A phenylalanine on a helix near the target's N terminus is the landmark of this site, with four side chains of the starting binder gathered around it. The target is the toxin YqcG C-terminal domain-containing protein from Brevibacillus gelatini, and the 68-residue minibinder meets it with two helices. Nothing here is measured in an experiment: structures and binding effects alike are computational predictions.

Target sequence: MAHGSTVATQGAANFGRDAKDLYNHIVGGSSEGTGENVPTTLPNRELTLAEKKIYRRPSKFRKGVRDKAWDNAKGKDGLVRDPLTKKVMNKEEPWDMGHKPGYEFRKHQISAAERGISRKQFLDEHNNPDHYRPELPSSNRSHAGEDPSDLYFGP

Starting binder: QSNMTPDERLDEMRRRADIELASYERQERNAGGDSAALKYAQSQIRNIQYNLRVVERLYAIVRALEAQ

Every edit is made in the binder, and each design is compared with the baseline, the best design so far.

What happens with R to I at position 57? This arginine on the second helix rests against target T41, L42 and L151. The edit is strongly disfavored by the calculation and is dropped. No reliable pose emerges, so one can only infer that a short, branched hydrocarbon is a poor substitute for a long, charged side chain here.

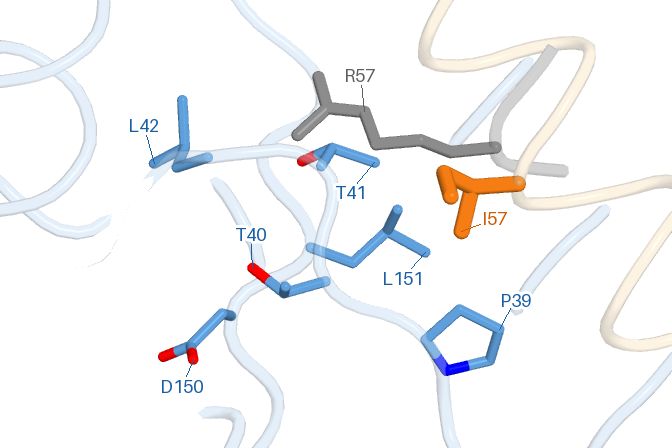
R to I at position 57, with the old side chain in gray, the new one in orange, and target residues including T41, L42 and L151 in blue. The close-ups each come from a single predicted structure, whose polar contacts are dashed; the description keeps to bonds found in a majority of the models.

What about R to W at position 16 with V to A at position 62? The arginine, on the first helix, grazes target D18, while the valine, on the second, lies against target I26. The predicted effect is large and negative, and the binder cannot be placed with confidence. Lost hydrophobic bulk or an awkward tryptophan could be responsible.

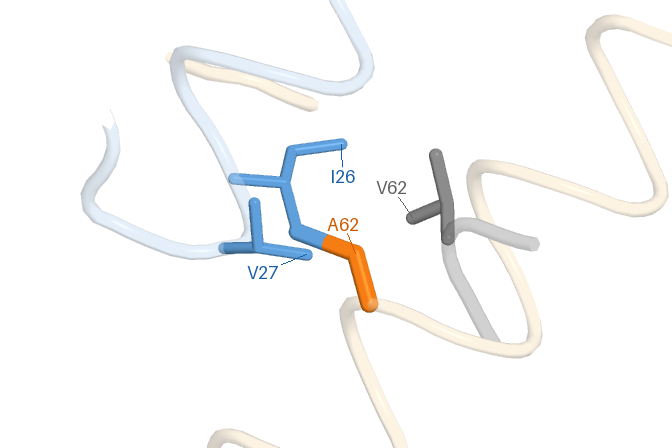
V to A at position 62, beside target I26 and V27.

How does R to T at position 9 fare? This first-helix arginine leans on target L22. The prediction is essentially unchanged, and the baseline stays. Threonine also touches L22, suggesting that the contact needs neither length nor charge.

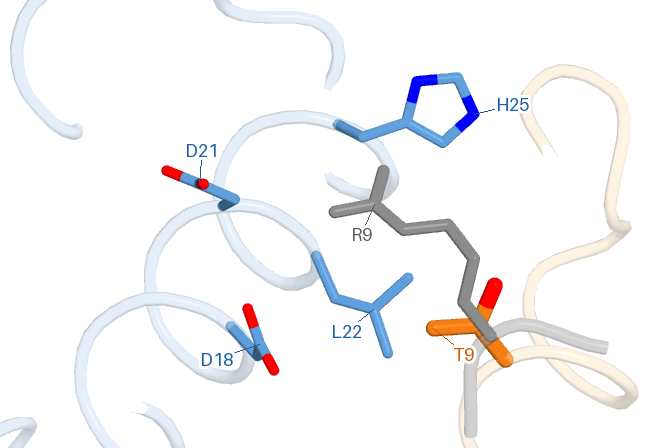
R to T at position 9, near target D18, D21, L22 and H25.

What follows from E to P at position 20 and R to F at position 53? The first-helix glutamate brushes target A8 and G11, and the second-helix arginine forms a salt bridge with target E114. The calculation heavily disfavors the pair and gives no dependable pose. Proline may disrupt the helix, and phenylalanine cannot form the salt bridge, but neither cause is isolated.

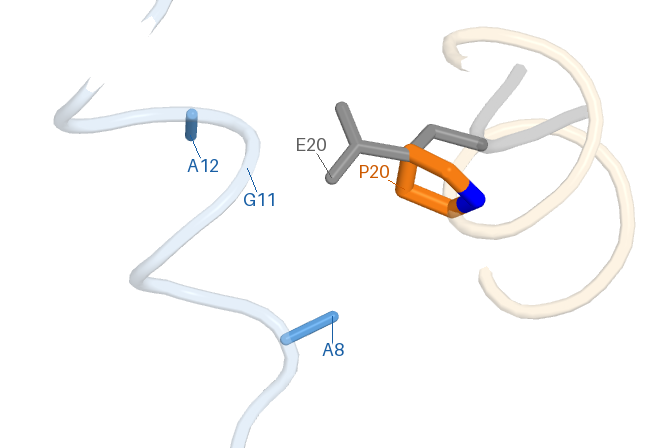
E to P at position 20, laid onto the earlier pose near target A8, G11 and A12.

Suppose the edits are N to D at position 47 and Y to R at position 59? Both lie on the second helix, where the asparagine hydrogen-bonds to target R115 and the tyrosine has no lasting target contact. The predicted effect is sharply negative, leaving the pose uncertain. Aspartate might seem a natural partner for R115, but nearby target E125 could repel it. The edit at 59 may also contribute.

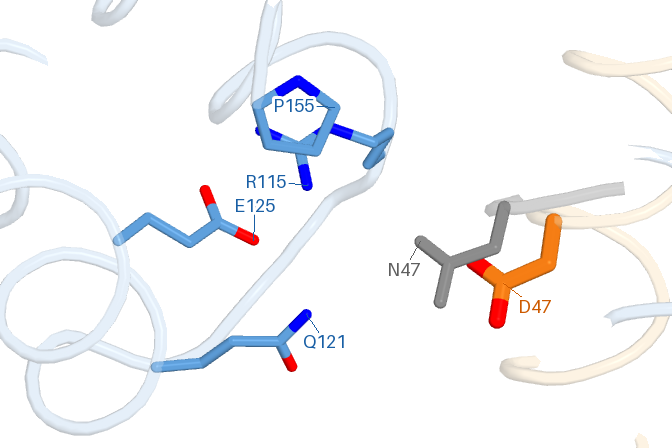
N to D at position 47, with target R115, Q121, E125 and P155.

What does Y to W at position 50 do? The tyrosine, midway along the second helix, sits against target S111 and R115. This design is favored by the calculation and becomes the baseline. Tryptophan keeps both contacts, adds target E114 and Y152, and hydrogen-bonds to the Y152 backbone. Elsewhere, binder R46 settles against target R115, and binder V54 against target F153. The larger ring, with its NH donor, probably helps by spanning a target helix and the C-terminal loop.

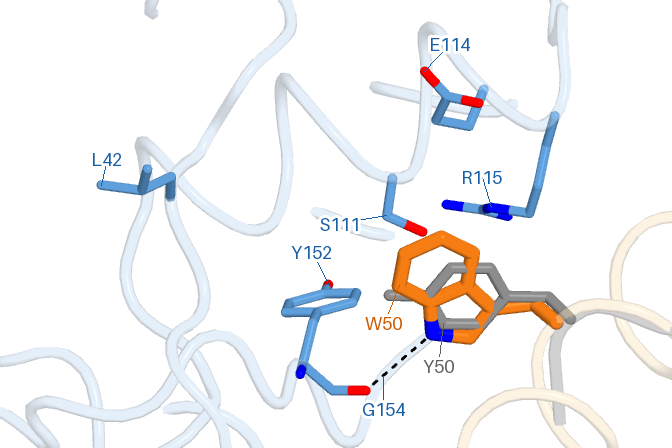
Y to W at position 50, among target S111, E114, R115 and Y152.

How about S to W at position 43 with N to R at position 51? On the second helix, the serine hydrogen-bonds to target Q121 and the asparagine touches F15, the target's landmark phenylalanine. The predicted effect is positive, and both edits join the baseline. Tryptophan lies across target Q121, D124 and E125, hydrogen-bonding to E125, while arginine reaches target A12 as well as F15. Binder P6 and M13 gain contact with target L22, and binder R46 hydrogen-bonds to the target G116 backbone. Broader coverage is a plausible reason, though the credit cannot be divided.

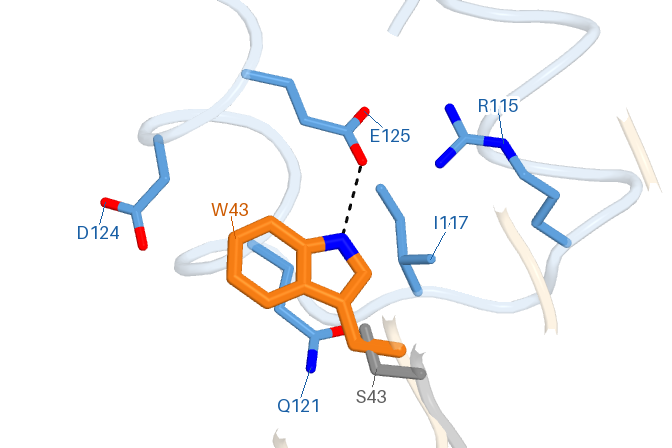
S to W at position 43, facing target Q121, D124 and E125.

What does V to A at position 62 do on its own? The valine still rests on target I26. The calculation strongly disfavors the edit, so valine stays. Alanine also touches I26, but binder M13, R46 and V54 lose their respective contacts with target L22, G116 and F153. New contacts with target H25 and E114 evidently do not compensate. Valine's extra bulk may help seat the whole helix.

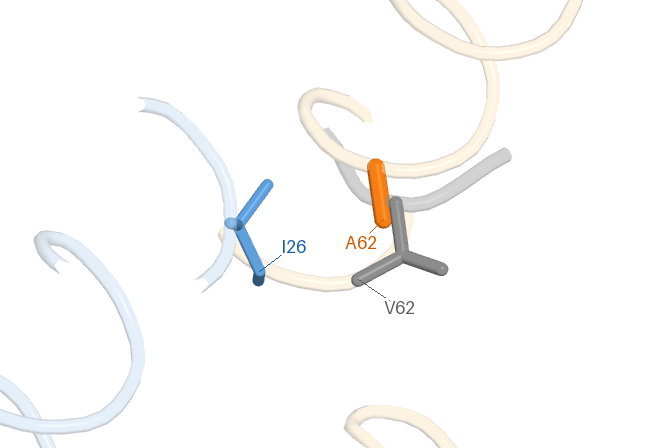
V to A at position 62, next to target I26.

What comes of E to S at position 20 and L to V at position 65? The glutamate skims target T9 and G11, and the leucine, late in the second helix, meets target I26. The predicted effect is about neutral, and neither edit is kept. Serine finds no regular partner, while valine still reaches I26. Binder P6 and A64 lose contacts as binder R53 gains a hydrogen bond, so these margins of the interface appear adaptable.

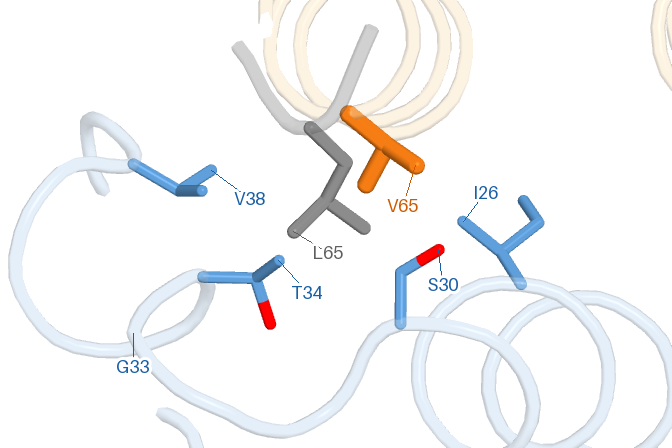
L to V at position 65, near target I26, S30 and V38.

And R to V at position 51? The arginine lies along target A12 and F15. The calculation shows no real preference, so the baseline holds. Valine touches the same pair, and F15 gains binder R16, A17 and E20 as neighbors while losing binder V54. Positive charge seems unnecessary at 51. This hints that binder W43 drives the earlier gain, though the A12 contact could matter too.

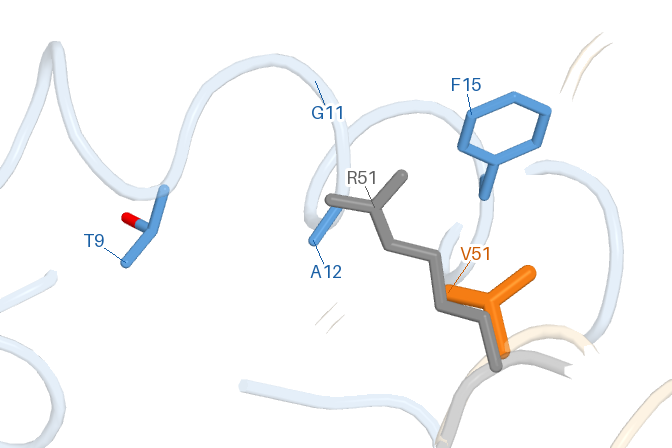
R to V at position 51, beside target A12 and F15.

What is the result of L to V at position 10 with E to Y at position 20? The first-helix leucine presses on target L22, and the glutamate only just reaches target T9 and G11. The predicted effect is strongly negative. The binder shifts, with valine scarcely reaching L22 and tyrosine making no persistent contact. Shortening the leucine may loosen the hydrophobic patch, but the tyrosine cannot be ruled out.

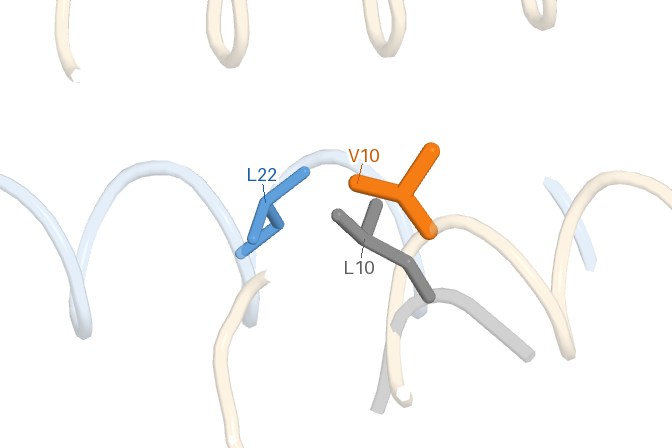
L to V at position 10, opposite target L22.

How does R to L at position 57 compare? In the current baseline, the arginine runs along target P39, T40, T41 and L151, with a hydrogen bond to T40 and a salt bridge to target D150. Leucine is heavily disfavored by the calculation, and no trustworthy pose results. Like isoleucine, it can make neither polar interaction, which may account for both outcomes.

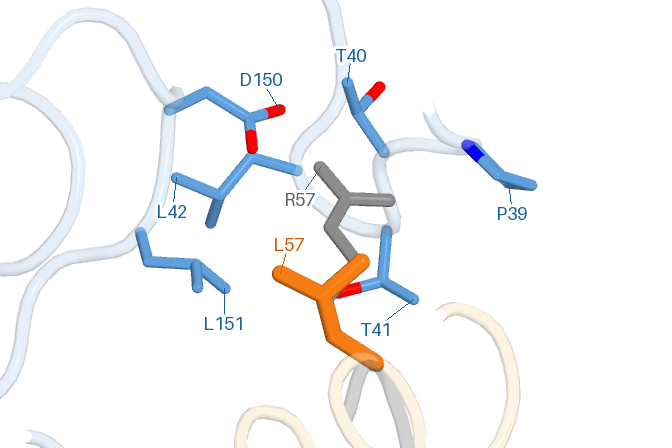
R to L at position 57, laid onto the earlier pose among target P39, T40, T41, D150 and L151.

What if A to V at position 36 accompanies N to L at position 47? The alanine, early in the second helix, has no consistent target partner, while the asparagine hydrogen-bonds to target R115 and touches target P155. A large negative effect is predicted, with the binder's placement unresolved. Both designs that replace this asparagine fare badly, suggesting that its neutral amide matters, although each carries a second edit.

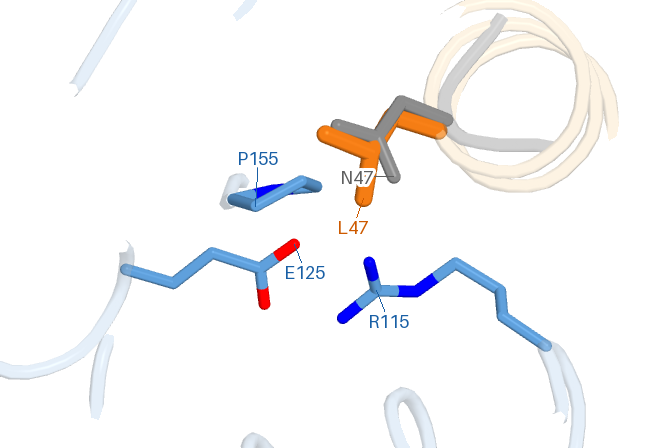
N to L at position 47, laid onto the earlier pose near target R115, E125 and P155.

Where do R to S at position 53 and Q to K at position 68 lead? In this baseline the arginine only brushes target T41, E114 and R115, and the terminal glutamine grazes target S30. The prediction hardly moves, and the edits are not carried forward. Neither new residue holds a target contact, so both positions probably contribute little.

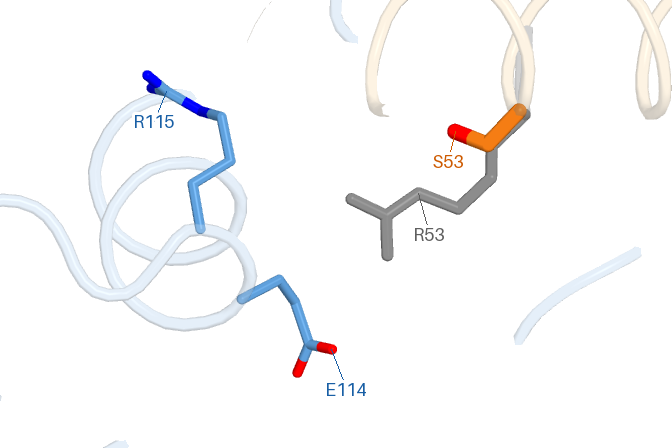
R to S at position 53, with target E114 and R115.

What happens when W to D at position 50 joins R to F at position 53? The tryptophan contacts target L42, S111, E114, R115 and Y152, whereas the arginine makes only glancing contacts. The calculation disfavors this design by a wide margin. Neither replacement engages the target steadily, the pose moves, and binder W43 slips off target Q121 and D124. Since serine is tolerated at 53, trading the large ring for a small acid near E114 is the likelier cause, though phenylalanine may add harm.

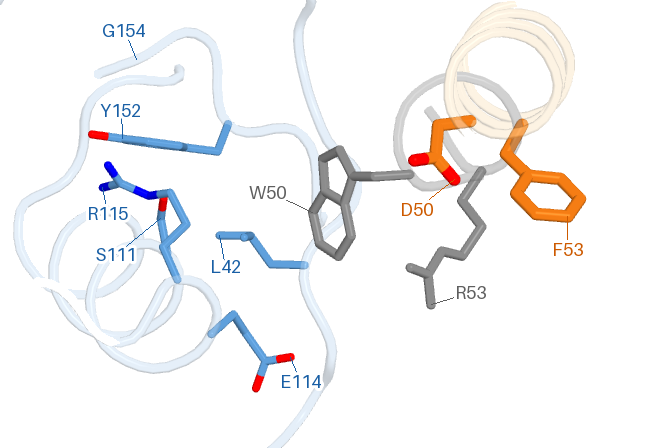
W to D at position 50 and R to F at position 53, near target S111, E114, R115 and Y152.

What about R to L at position 53 with R to K at position 57? The first arginine has little target contact, while the second bonds to target T40 and D150. The predicted effect is steeply negative, with no convincing pose. Lysine keeps the charge, so arginine's reach and flat, forked tip may be what position 57 needs. The leucine's share remains unknown.

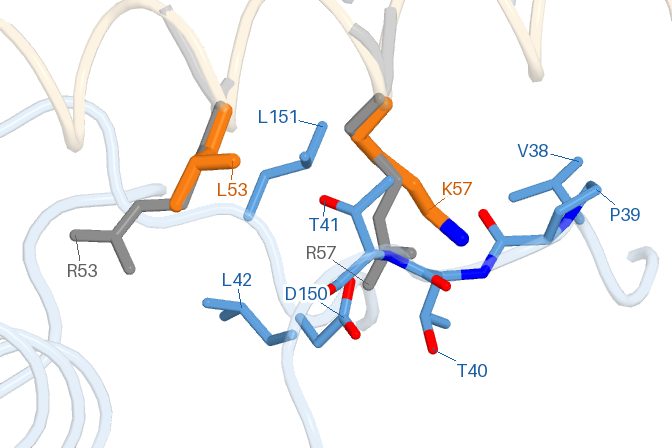
R to K at position 57 and R to L at position 53, laid onto the earlier pose near target T40, T41, D150 and L151.

How does V to I at position 62 turn out? The valine's partner is target I26. The calculation rates the two designs about equally, and valine is retained. Isoleucine keeps that contact, although binder M13, R46 and R57 each lose one elsewhere. Taken with the alanine result, this suggests that valine's bulk is needed and an extra carbon adds little.

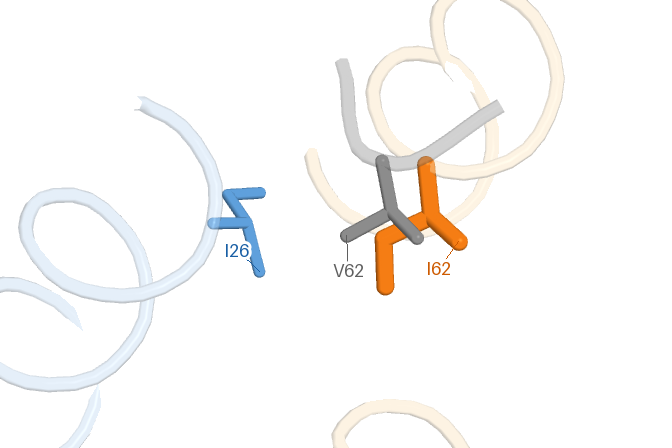
V to I at position 62, alongside target I26.

Which design is best overall? It carries Y to W at position 50, S to W at position 43 and N to R at position 51. The calculation favors it greatly over the start and models its interface with confidence.

Final binder: QSNMTPDERLDEMRRRADIELASYERQERNAGGDSAALKYAQWQIRNIQWRLRVVERLYAIVRALEAQ

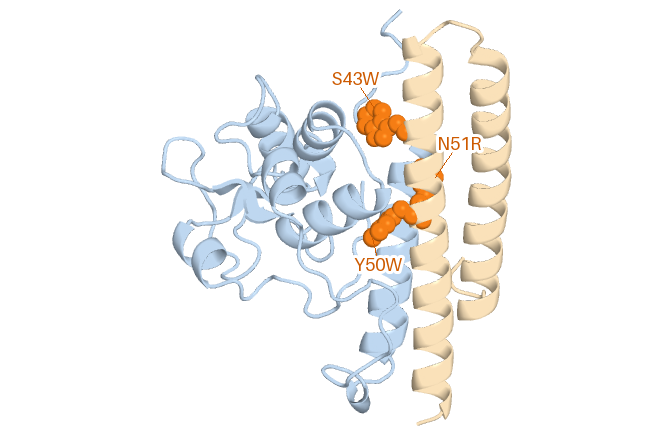
The whole final complex, with the target in pale blue, the binder in pale orange, and the side chains that differ from the start as orange spheres.

What, then, does this target want from a binder? The predictions favor tryptophan at position 50, bridging target R115 and Y152, and arginine at 57, reaching target T40 and D150. With less certainty, because the evidence comes from paired edits, they favor tryptophan at 43, asparagine at 47 and leucine at 10. The target's hydrophobic stripe of F15, A19, L22, Y23 and I26 is covered by nonpolar binder residues, including M13, V54, V55, L58 and I61, with valine or isoleucine suiting position 62.

Binder positions 9, 20, 51, 53, 65 and 68 each accept at least one substitute with little predicted change. The predictions argue against alanine at 62 and against isoleucine or leucine at 57. Paired edits also cast doubt on lysine at 57, aspartate at 50, aspartate or leucine at 47, and proline within the first helix.